# Antibody Fv design review: DUF3768 domain-containing protein

The target is a bacterial DUF3768 domain-containing protein: MKRLKTEEIRRLNDLLRKRQIGGQIILTQGIAALDESAAIMSRVREFDDFEPENDPYQEHDFGSFDYEDQGEGEQHTIFWKIDYYDEDMNGLSEDPADPEKTNRVMTVMLAEER

The starting Fv, with VH and VL each numbered sequentially: VH: QVQLQESGPGLVKPSETLSLTCTVSGFSVSGGHWHWVRQAPGKGLEWLGVITEYGTTVYNTPFTSRLTISVDTSKNQFSLKLSSVTAADTAVYYCARDNYRSLLHWGQGTLVTVSS VL: EIVLTQSPDFQSVTPKEKVTITCRASQSVFKELHWYQQKPDQSPKLLIKHASNLESGIPSRFSGSGSGTDFTLTINSLEAEDAATYYCQQSLMVPWTFGQGTKLEIK

Structure prediction before any mutation:
């Protein structure tokens, strides 16, 4: 049974996003400053708004959502994005479907940090 | 070594259907995402759409009602059909393969002129 | 859709000079921006992928930088063969879009 490379990339991305398995998760300074990382990560894990416009290959590697902070009640747009680095973290993975060749990194950030 | 080659009529009459084929060698058409891009004479590049390795198609908005991209695995080809053409559809048409979201392999391009 | 605006539209350049071409996106594309070279009567050729990664076989005088909305293609010591039109392209959101192009000519 052969799985399409995009199906395997999606599976690995979903493992990282939903289960925190198979890669690193980085919160930017702007996200950390909100001091609400547990709530923000819950929204990232639950994210399911994948459409052809933002996910044409169904790889589940990128998304955004609006978030109202609990401090001043400010509205934020939060992005999450998975990137595929080679084993040395010096360049791009040659095969994102192969976890042995890929350091998978999900970054959660504010829109202004991009 | 992946190579792409466009083929099809160079002249199409207005209101008819423009039909092009891209022949893929050195790679299976079943294992990639396949794009069409065009360039009107003296103008820039315009992305038309893609057929994914799942067989799902995504088209640029102005073309959703006129454009069909399809795959023929037995011939290792993918194709473009653009219906109801006008002079505005005169362009060089390129087929291309992406490699993780960048368009790495391009065909040579074929000029299609829409004229009476 | 995400609009890419290149600058300049046209530049007449002298060999050996450093050339800088910019691309500005209407909204963040992170690093999902690629650069292509197109010589007259040829198909586009990928130069730089994902903002800064040089494609195999491309001369090291080409480099890319940027993230988000502002991107730069640099040619550090222009060669006569670099006379061409250069396009940026984003792959974050459908429809994929190209910049309007920057034409370089040799003086």
């Amino acid at each position: 049974m052969k799985r399409l490379k995009t199906e395997e990339i999606r599976r690995l991305n979903d493992l990282l996003r939903k289960r925190q398995i198979g890669g690193q998760i980085i919160l930017t300074q702007g996200i950390a400053a909100l001091d609400e990382s547990a709530a923000i990560m819950s929204r990232v894990r639950e994210f399911d708004d994948f459409e052809p416009e933002n996910d044409p290959y169904q790889e589940h590697d990128f998304g955004s959502f609006d978030y109202e902070d609990q401090g001043e009640g400010e509205q934020h747009t939060i992005f999450w994005k998975i990137d595929y680095y080679d084993e040395d973290m010096n360049g791009l993975s040659e095969d994102p479907a192969d976890p042995e060749k890929t350091n998978r990194v999900m970054t959660v950030m504010l829109a202004e940090e991009r | 070594q992946v190579q792409l080659q466009e083929s099809g009529p160079g002249l199409v009459k207005p209101s008819e259907t423009l039909s092009l084929t891209c022949t893929v060698s050195g790679f299976s058409v079943s294992g990639g995402h396949w794009h069409w891009v065009r360039q009107a004479p003296g103008k820039g590049l315009e992305w038309l759409g893609v057929i994914t390795e799942y067989g799902t198609t995504v088209y640029n908005t102005p073309f959703t009602s006129r454009l069909t991209i399809s795959v023929d695995t037995s011939k290792n080809q993918f194709s473009l059909k653009l219906s109801s053409v006008t002079a505005a559809d005169t362009a060089v048409y390129y087929c291309a393969r992406d490699n993780y979201r960048s368009l790495l392999h391009w065909g040579q391009g074929t000029l299609v002129t829409v004229s009476s | 859709e995400i609009v890419l605006t290149q600058s300049p539209d046209f530049q007449s350049v002298t060999p050996k000079e450093k050339v800088t071409i910019t691309c500005r996106a209407s909204q963040s594309v992170f690093k999902e921006l690629h650069w292509y070279q197109q010589k007259p009567d040829q198909s586009p050729k990928l130069l730089i992928k994902h903002a800064s990664n040089l494609e195999s076989g491309i001369p090291s005088r080409f480099s890319g930088s940027g993230s988000g909305t502002d991107f730069t293609l640099t040619i550090n010591s222009l060669e006569a063969e670099d006379a061409a039109t250069y396009y940026c392209q984003q792959s974050l959101m459908v429809p994929w879009t190209f910049g309007q192009g920057t034409k370089l000519e040799i003086k």

All structures and binding outcomes here are computational estimates, and none has been measured.

## The VH loops and VL CDR1

The first variant is VH D98M / VL S28Y. In the starting design, VH Asp98 lies against target Tyr57 and hydrogen-bonds to it, while VL Ser28 rests on target Arg114. Here the pair sharply lowers predicted binding, and the starting design remains the incumbent, the best so far and the base for further edits. The variant has no reliably modelled pose. Methionine cannot reproduce the aspartate's hydrogen bond, a plausible cost, but its effect cannot be separated from that of the bulkier VL side chain.

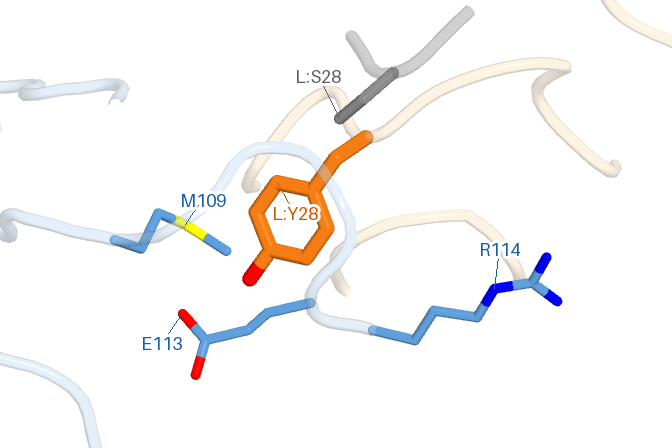
VL S28Y is shown with the old side chain in gray, the new one in orange, and target Met109, Glu113 and Arg114 in blue. In every panel, a dashed line is a polar contact in that particular model; some don't hold up in repeat predictions, and the text doesn't count them.

In VH Y54F/V58I, the original Tyr54 contacts target Leu4, Thr6 and Glu7 and hydrogen-bonds to Thr6 and Arg10, while VH Val58 only grazes target Pro56. The combination is predicted to be unfavorable and is dropped. VH Phe54 meets target Thr6, Glu7 and Gln58 without hydrogen bonds, and VH Ile58 sits more fully against target Pro56. That closer packing yields no net gain, and either edit could be responsible for the decline.

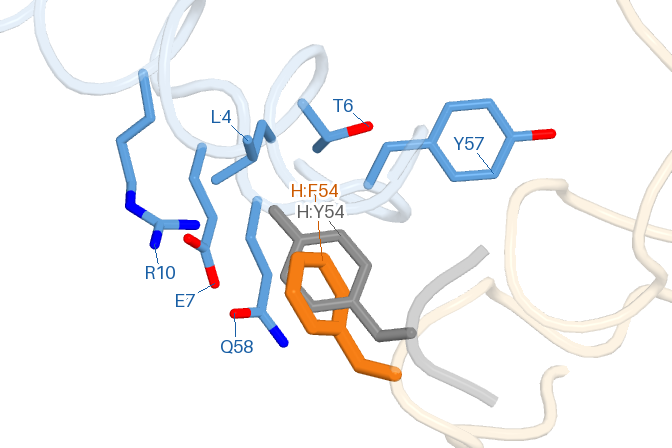
VH Y54F is shown with target Leu4, Thr6, Glu7, Arg10, Tyr57 and Gln58.

VH E53K reverses the charge of a glutamate that touches target Leu4 and Thr6 and hydrogen-bonds to the backbone and side chain of Thr6. This variant is predicted to be strongly affinity-lowering. No dependable pose emerges. A carboxylate can accept hydrogen bonds from backbone amides and hydroxyls, and lysine's inability to do so is a likely cause.

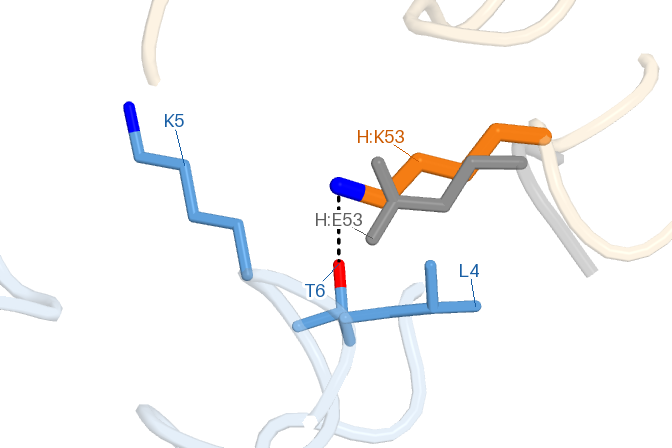
VH E53K appears beside target Leu4, Lys5 and Thr6.

VH H33V / VL F30D replaces a ring on each chain. VH His33 leans on target Tyr57, and VL Phe30 sits among target Phe62, Phe79, Lys81, Met109 and Arg114. Here the edits greatly lower computed binding, and neither is kept. The Fv can no longer be placed with confidence. Burying aspartate in a largely nonpolar patch is probably costly, though the loss of the histidine may matter as much.

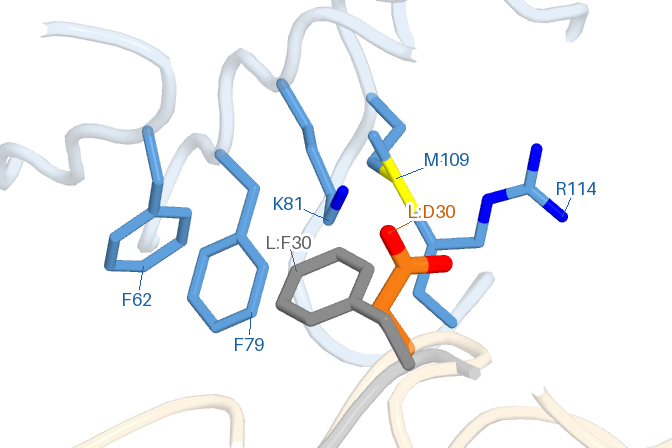
VL F30D is drawn among target Phe62, Phe79, Lys81, Met109 and Arg114.

## VL CDR2 and target Leu92

VL N53F changes an asparagine that lies against target Leu92. Its predicted effect on binding is favorable, and the variant becomes the incumbent. VL Phe53 keeps the contact with target Leu92 and extends to Gly91. A flat, nonpolar ring probably suits a leucine and the accessible backbone of a glycine better than a small polar amide does.

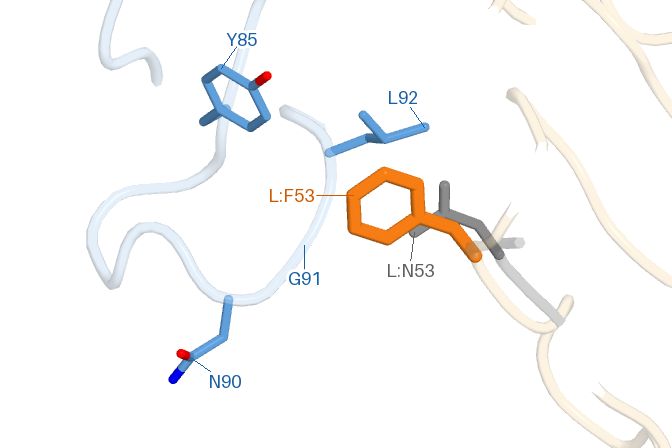
VL N53F is shown with target Tyr85, Asn90, Gly91 and Leu92.

## Around target Tyr57 and Pro96

VH H33E puts an acid in place of the histidine resting on target Tyr57. The variant is modelled as strongly affinity-lowering and is discarded. With no trustworthy pose, its contacts are unknown. The edit removes a ring and adds negative charge near a tyrosine already engaged by VH Asp98, and either change could be harmful.

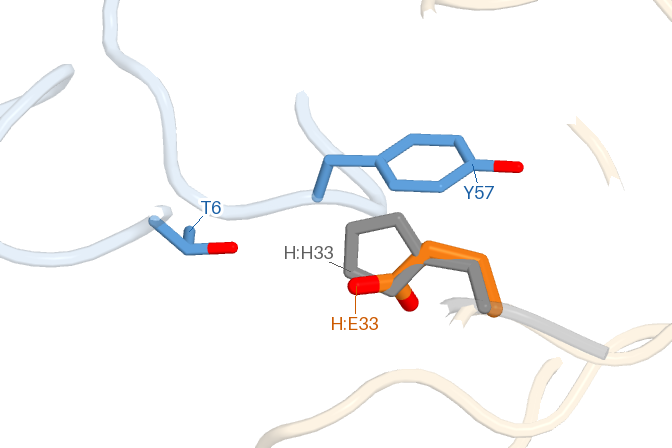
VH H33E appears with target Thr6 and Tyr57.

VH Y100F removes only the hydroxyl from a tyrosine that, in the incumbent, contacts target Tyr84 and Pro96. Here the edit lowers predicted binding by a wide margin. VH Phe100 still meets target Pro96 but loses Tyr84. The hydroxyl may position the ring or supply a polar interaction, although the modest contact change does not fully explain so large a drop.

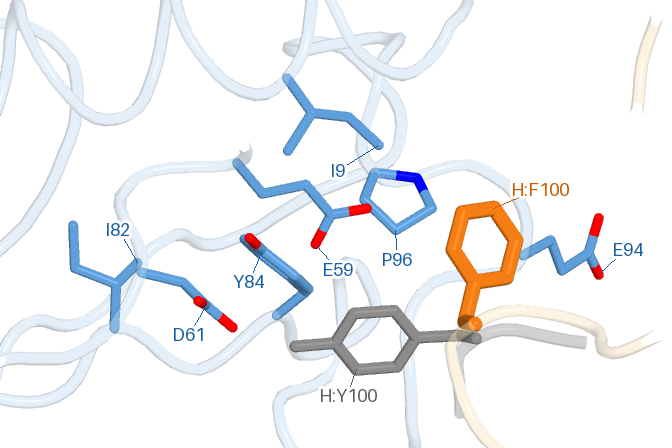
VH Y100F is drawn with nearby target residues, including Tyr84, Glu94 and Pro96.

VH H33D substitutes the shorter acid for the histidine beside target Tyr57. The computed effect is highly unfavorable. Again the complex has no well-defined pose. Since both acids fare badly, as does the variant containing valine, loss of the histidine ring is the simplest shared explanation.

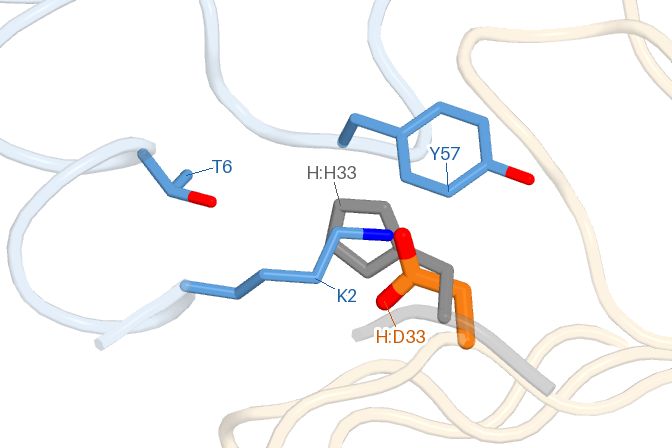
VH H33D is shown with target Lys2, Thr6 and Tyr57.

VH T52Q lengthens another side chain that presses on target Tyr57. This variant is expected to be severely affinity-lowering. Its placement on the target is uncertain. A compact threonine may fit the space beside the tyrosine where a longer, more flexible glutamine cannot.

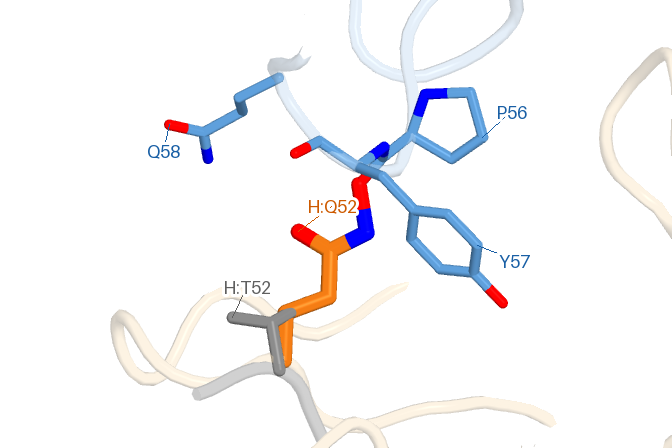
VH T52Q appears beside target Pro56, Tyr57 and Gln58.

VH Y100W / VL S28E enlarges the tyrosine that contacts target Tyr84 and Pro96 and replaces a serine that now only brushes target Arg114. Here the pair steeply lowers modelled binding, so the incumbent still carries only VL N53F. VH Trp100 touches target Ile9 and Pro96 but not Tyr84. VL Glu28 settles against target Arg114, while VL Phe30 loses its contact with that arginine. Both replacements of VH Tyr100 give up target Tyr84, suggesting a specific fit for tyrosine, but the VL edit may share the blame.

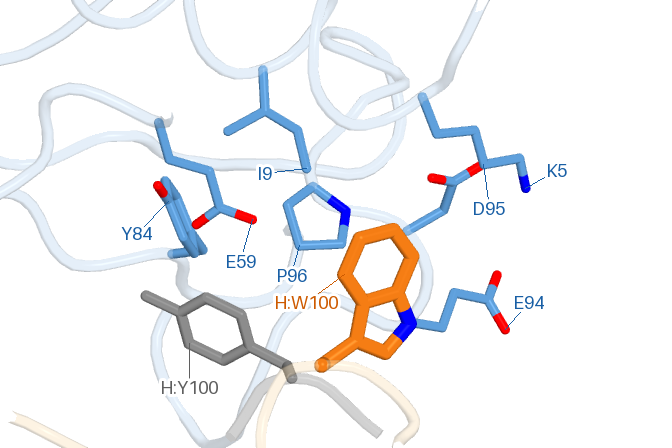
VH Y100W is drawn with target residues including Ile9, Tyr84, Asp95 and Pro96.

## VL CDR3 and the VH loops

VL V94T alters a valine that contacts target Glu53 and Pro56 and shares a backbone-to-backbone hydrogen bond with that glutamate. The prediction is favorable, and the edit joins VL N53F in the incumbent. VL Thr94 keeps the backbone bond and the contact with target Pro56, gives up packing against target Glu53, and adds a hydrogen bond to the backbone of target Pro52. VH Val58 also comes into contact with Pro52. Threonine has nearly the shape of valine, so the gain probably comes from adding a hydroxyl where a backbone partner is within reach.

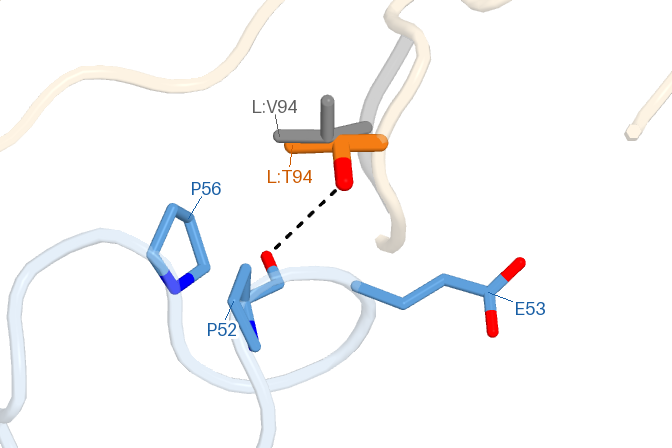
VL V94T is shown with target Pro52, Glu53 and Pro56.

VH E53P / VL L92D replaces the glutamate that touches target Leu4 and hydrogen-bonds to Thr6, along with the leucine lying against target Phe62. The variant is computed to be strongly affinity-lowering and is set aside. It yields no reliable pose. Proline lacks the glutamate's carboxylate and constrains the loop, while aspartate is a poor partner for a phenyl ring, so either edit could account for the loss.

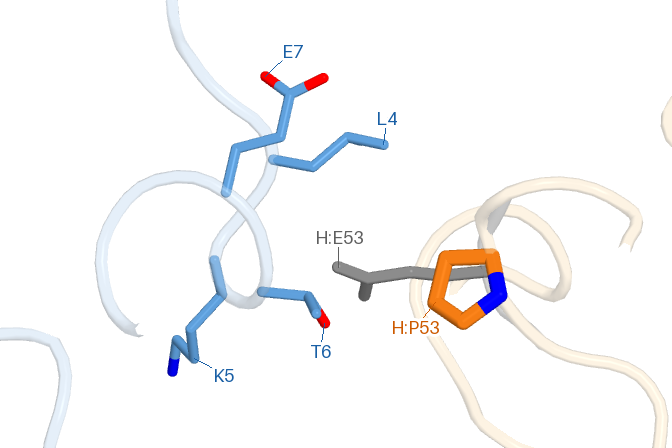
VH E53P, laid onto the earlier design's pose, appears with target Leu4, Lys5, Thr6 and Glu7.

Next is VH Y54N/R101K. In the incumbent, VH Tyr54 contacts target Leu4, Thr6, Glu7 and Gln58 and hydrogen-bonds to Arg10 and the Glu7 backbone. VH Arg101 lies along target Tyr57 and forms salt bridges with Glu59 and Asp61. Here the pair raises predicted binding, and both edits enter the incumbent.

VH Lys101 preserves the arginine's packing and salt bridges, VH Asn54 merely skims target Leu4 and Gln58, and VH Glu53 gains a hydrogen bond to the backbone of target Lys5. The tyrosine's contacts therefore appear dispensable in this setting. A smaller neighbor may let VH Glu53 settle more closely, but neither edit is tested alone, so the credit belongs to the pair.

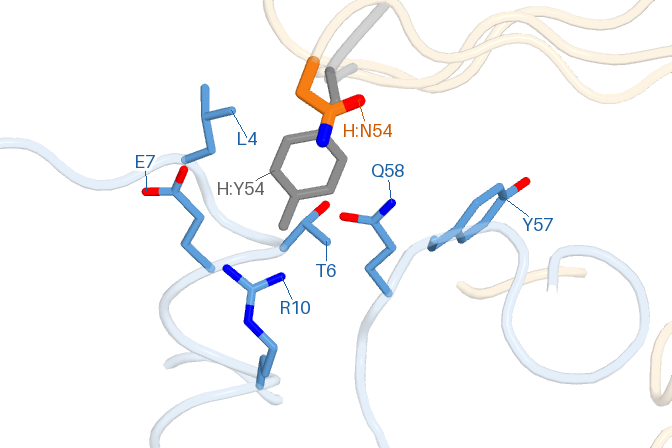
VH Y54N is drawn with target Leu4, Thr6, Glu7, Arg10, Tyr57 and Gln58.

VH G31E/E53K changes a glycine with no persistent target contact, plus the glutamate that now touches target Leu4 and bonds to the Lys5 and Thr6 backbone and the Thr6 hydroxyl. The modelled effect is unfavorable, and the incumbent stands. VH Glu31 finds no lasting partner, and VH Lys53 scarcely reaches target Thr6. Elsewhere, VL Met93 gains target Phe62 and VL Phe30 loses target Arg114. The missing hydrogen bonds point toward E53K, though this variant alone cannot establish that.

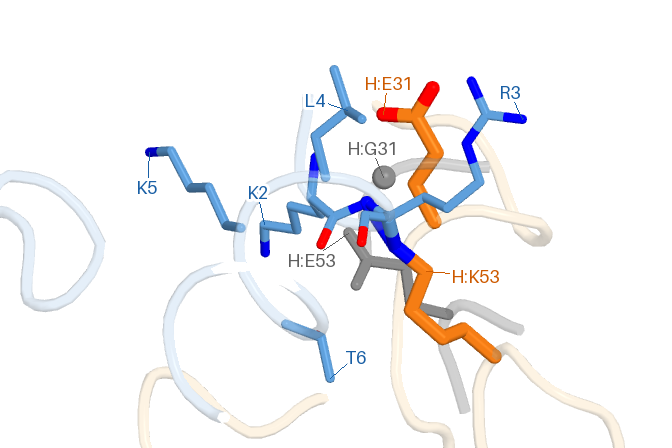
VH G31E/E53K is shown with target Lys2, Arg3, Leu4, Lys5 and Thr6.

VL T94P replaces the threonine that rests on target Pro56 and hydrogen-bonds to the backbone of target Pro52 and Glu53. This variant is predicted to be sharply affinity-lowering. VL Pro94 retains only the Pro56 contact. VL Trp96 also picks up target Pro56, but VL Met93 loses target Glu53, and VH Glu53 loses its bond to the target Thr6 backbone. Proline has neither threonine's hydroxyl nor the backbone NH that valine and threonine share, which likely explains the decline.

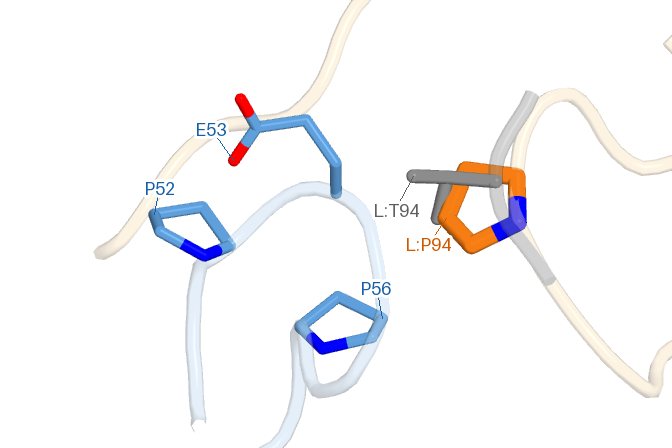
VL T94P appears beside target Pro52, Glu53 and Pro56.

## The target's N-terminal segment and Phe62

VH G31E is now made alone, at the glycine that has no consistent contact with the target. Here the edit keeps predicted binding about steady, and it is not carried forward. VH Glu31 likewise engages nothing for long, so the side chain is probably tolerated because it stays exposed to solvent.

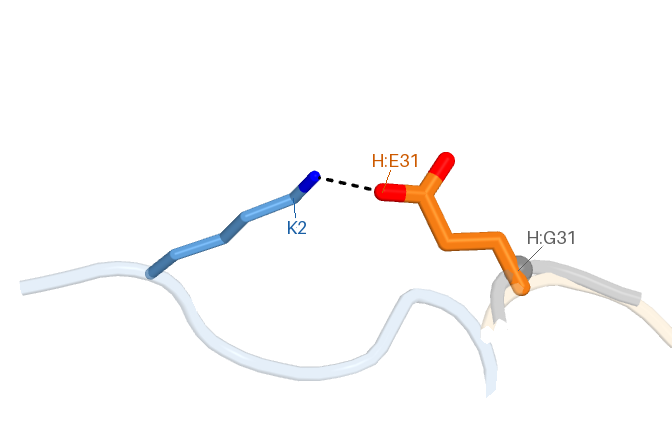
VH G31E is drawn with target Lys2.

VH E53K, made alone on the current incumbent, removes the glutamate that engages target Leu4, Lys5 and Thr6. The predicted effect is unfavorable, though less severe than in the starting design. VH Lys53 makes only a glancing contact with target Thr6, and the hydrogen bonds disappear. VL Ser28 gains target Phe79 and VL Met93 gains target Phe62, while VL Phe30 loses target Arg114. This identifies E53K as the likely source of the decline in VH G31E/E53K and supports the need for a hydrogen-bond acceptor here.

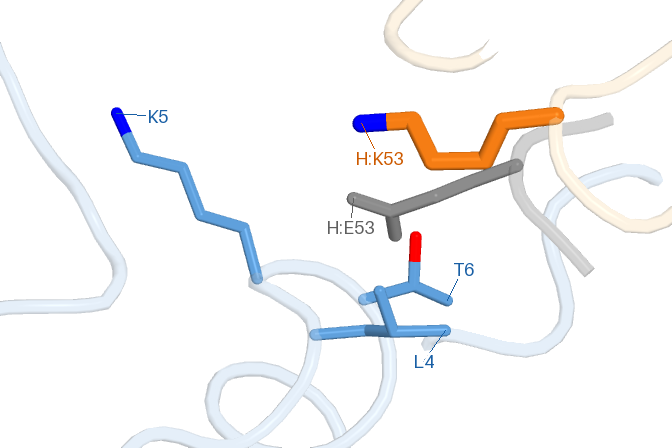
VH E53K is shown against target Leu4, Lys5 and Thr6.

VL L92M exchanges the leucine on target Phe62 for a longer, unbranched nonpolar side chain. The variant is modelled as roughly affinity-preserving, and the incumbent is retained. VL Met92 reaches target Lys81 as well as Phe62, while VL Met93 loses target Asn54. The changes may offset each other, and either hydrophobic residue seems able to cover the phenyl ring.

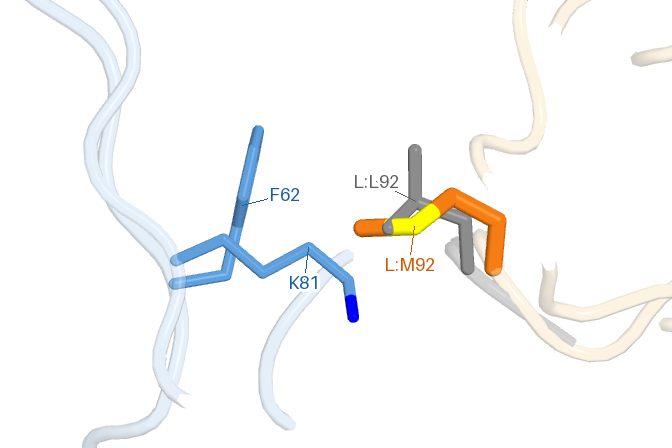
VL L92M appears with target Phe62 and Lys81.

## The whole interface

The best design overall carries VH Y54N/R101K and VL N53F/V94T. It is predicted to bind far better than the starting Fv, and its interface is modelled with confidence.

Its sequence is: VH: QVQLQESGPGLVKPSETLSLTCTVSGFSVSGGHWHWVRQAPGKGLEWLGVITENGTTVYNTPFTSRLTISVDTSKNQFSLKLSSVTAADTAVYYCARDNYKSLLHWGQGTLVTVSS VL: EIVLTQSPDFQSVTPKEKVTITCRASQSVFKELHWYQQKPDQSPKLLIKHASFLESGIPSRFSGSGSGTDFTLTINSLEAEDAATYYCQQSLMTPWTFGQGTKLEIK

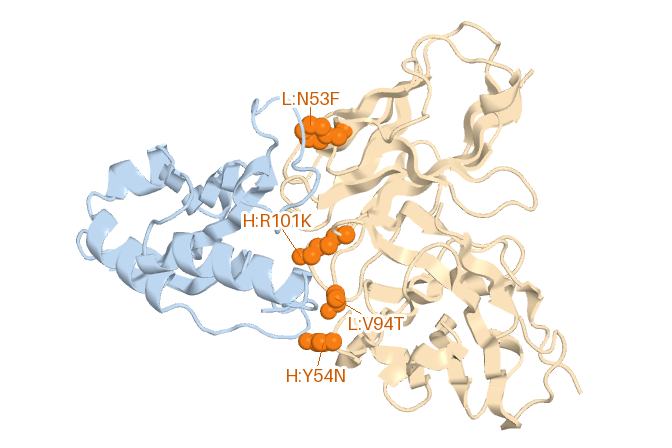
The final complex shows the target in pale blue and the Fv in pale orange, with side chains that differ from the start as orange spheres.

The predictions favor a binder that closely surrounds target Tyr57. VH His33, Thr52 and Lys101 and VL Trp96 pack around it, while VH His35 and Asp98 supply hydrogen bonds. Acids at VH 33 and glutamine at VH 52 are strongly disfavored. At VH 101, either positive side chain tried pairs with target Glu59 and Asp61. VH 100 favors tyrosine, which in the final model rests on target Pro96 and hydrogen-bonds to Asp95.

Where the target offers its backbone, the predictions favor polar partners: glutamate at VH 53 for target Lys5 and Thr6, and threonine at VL 94 for target Pro52 and Glu53. Lysine at the former and proline at the latter are best avoided. Asparagine at VH 54 is supported only together with VH Lys101, and glutamate at VH 31 makes little difference.

On the nonpolar patches, the preferred design has phenylalanine at VL 53 over target Gly91 and Leu92, phenylalanine at VL 30 against target Phe62, Phe79 and Met109, and leucine at VL 92, where methionine does about as well. The predictions argue against aspartate at VL 30 or VL 92, although that evidence comes only from paired edits.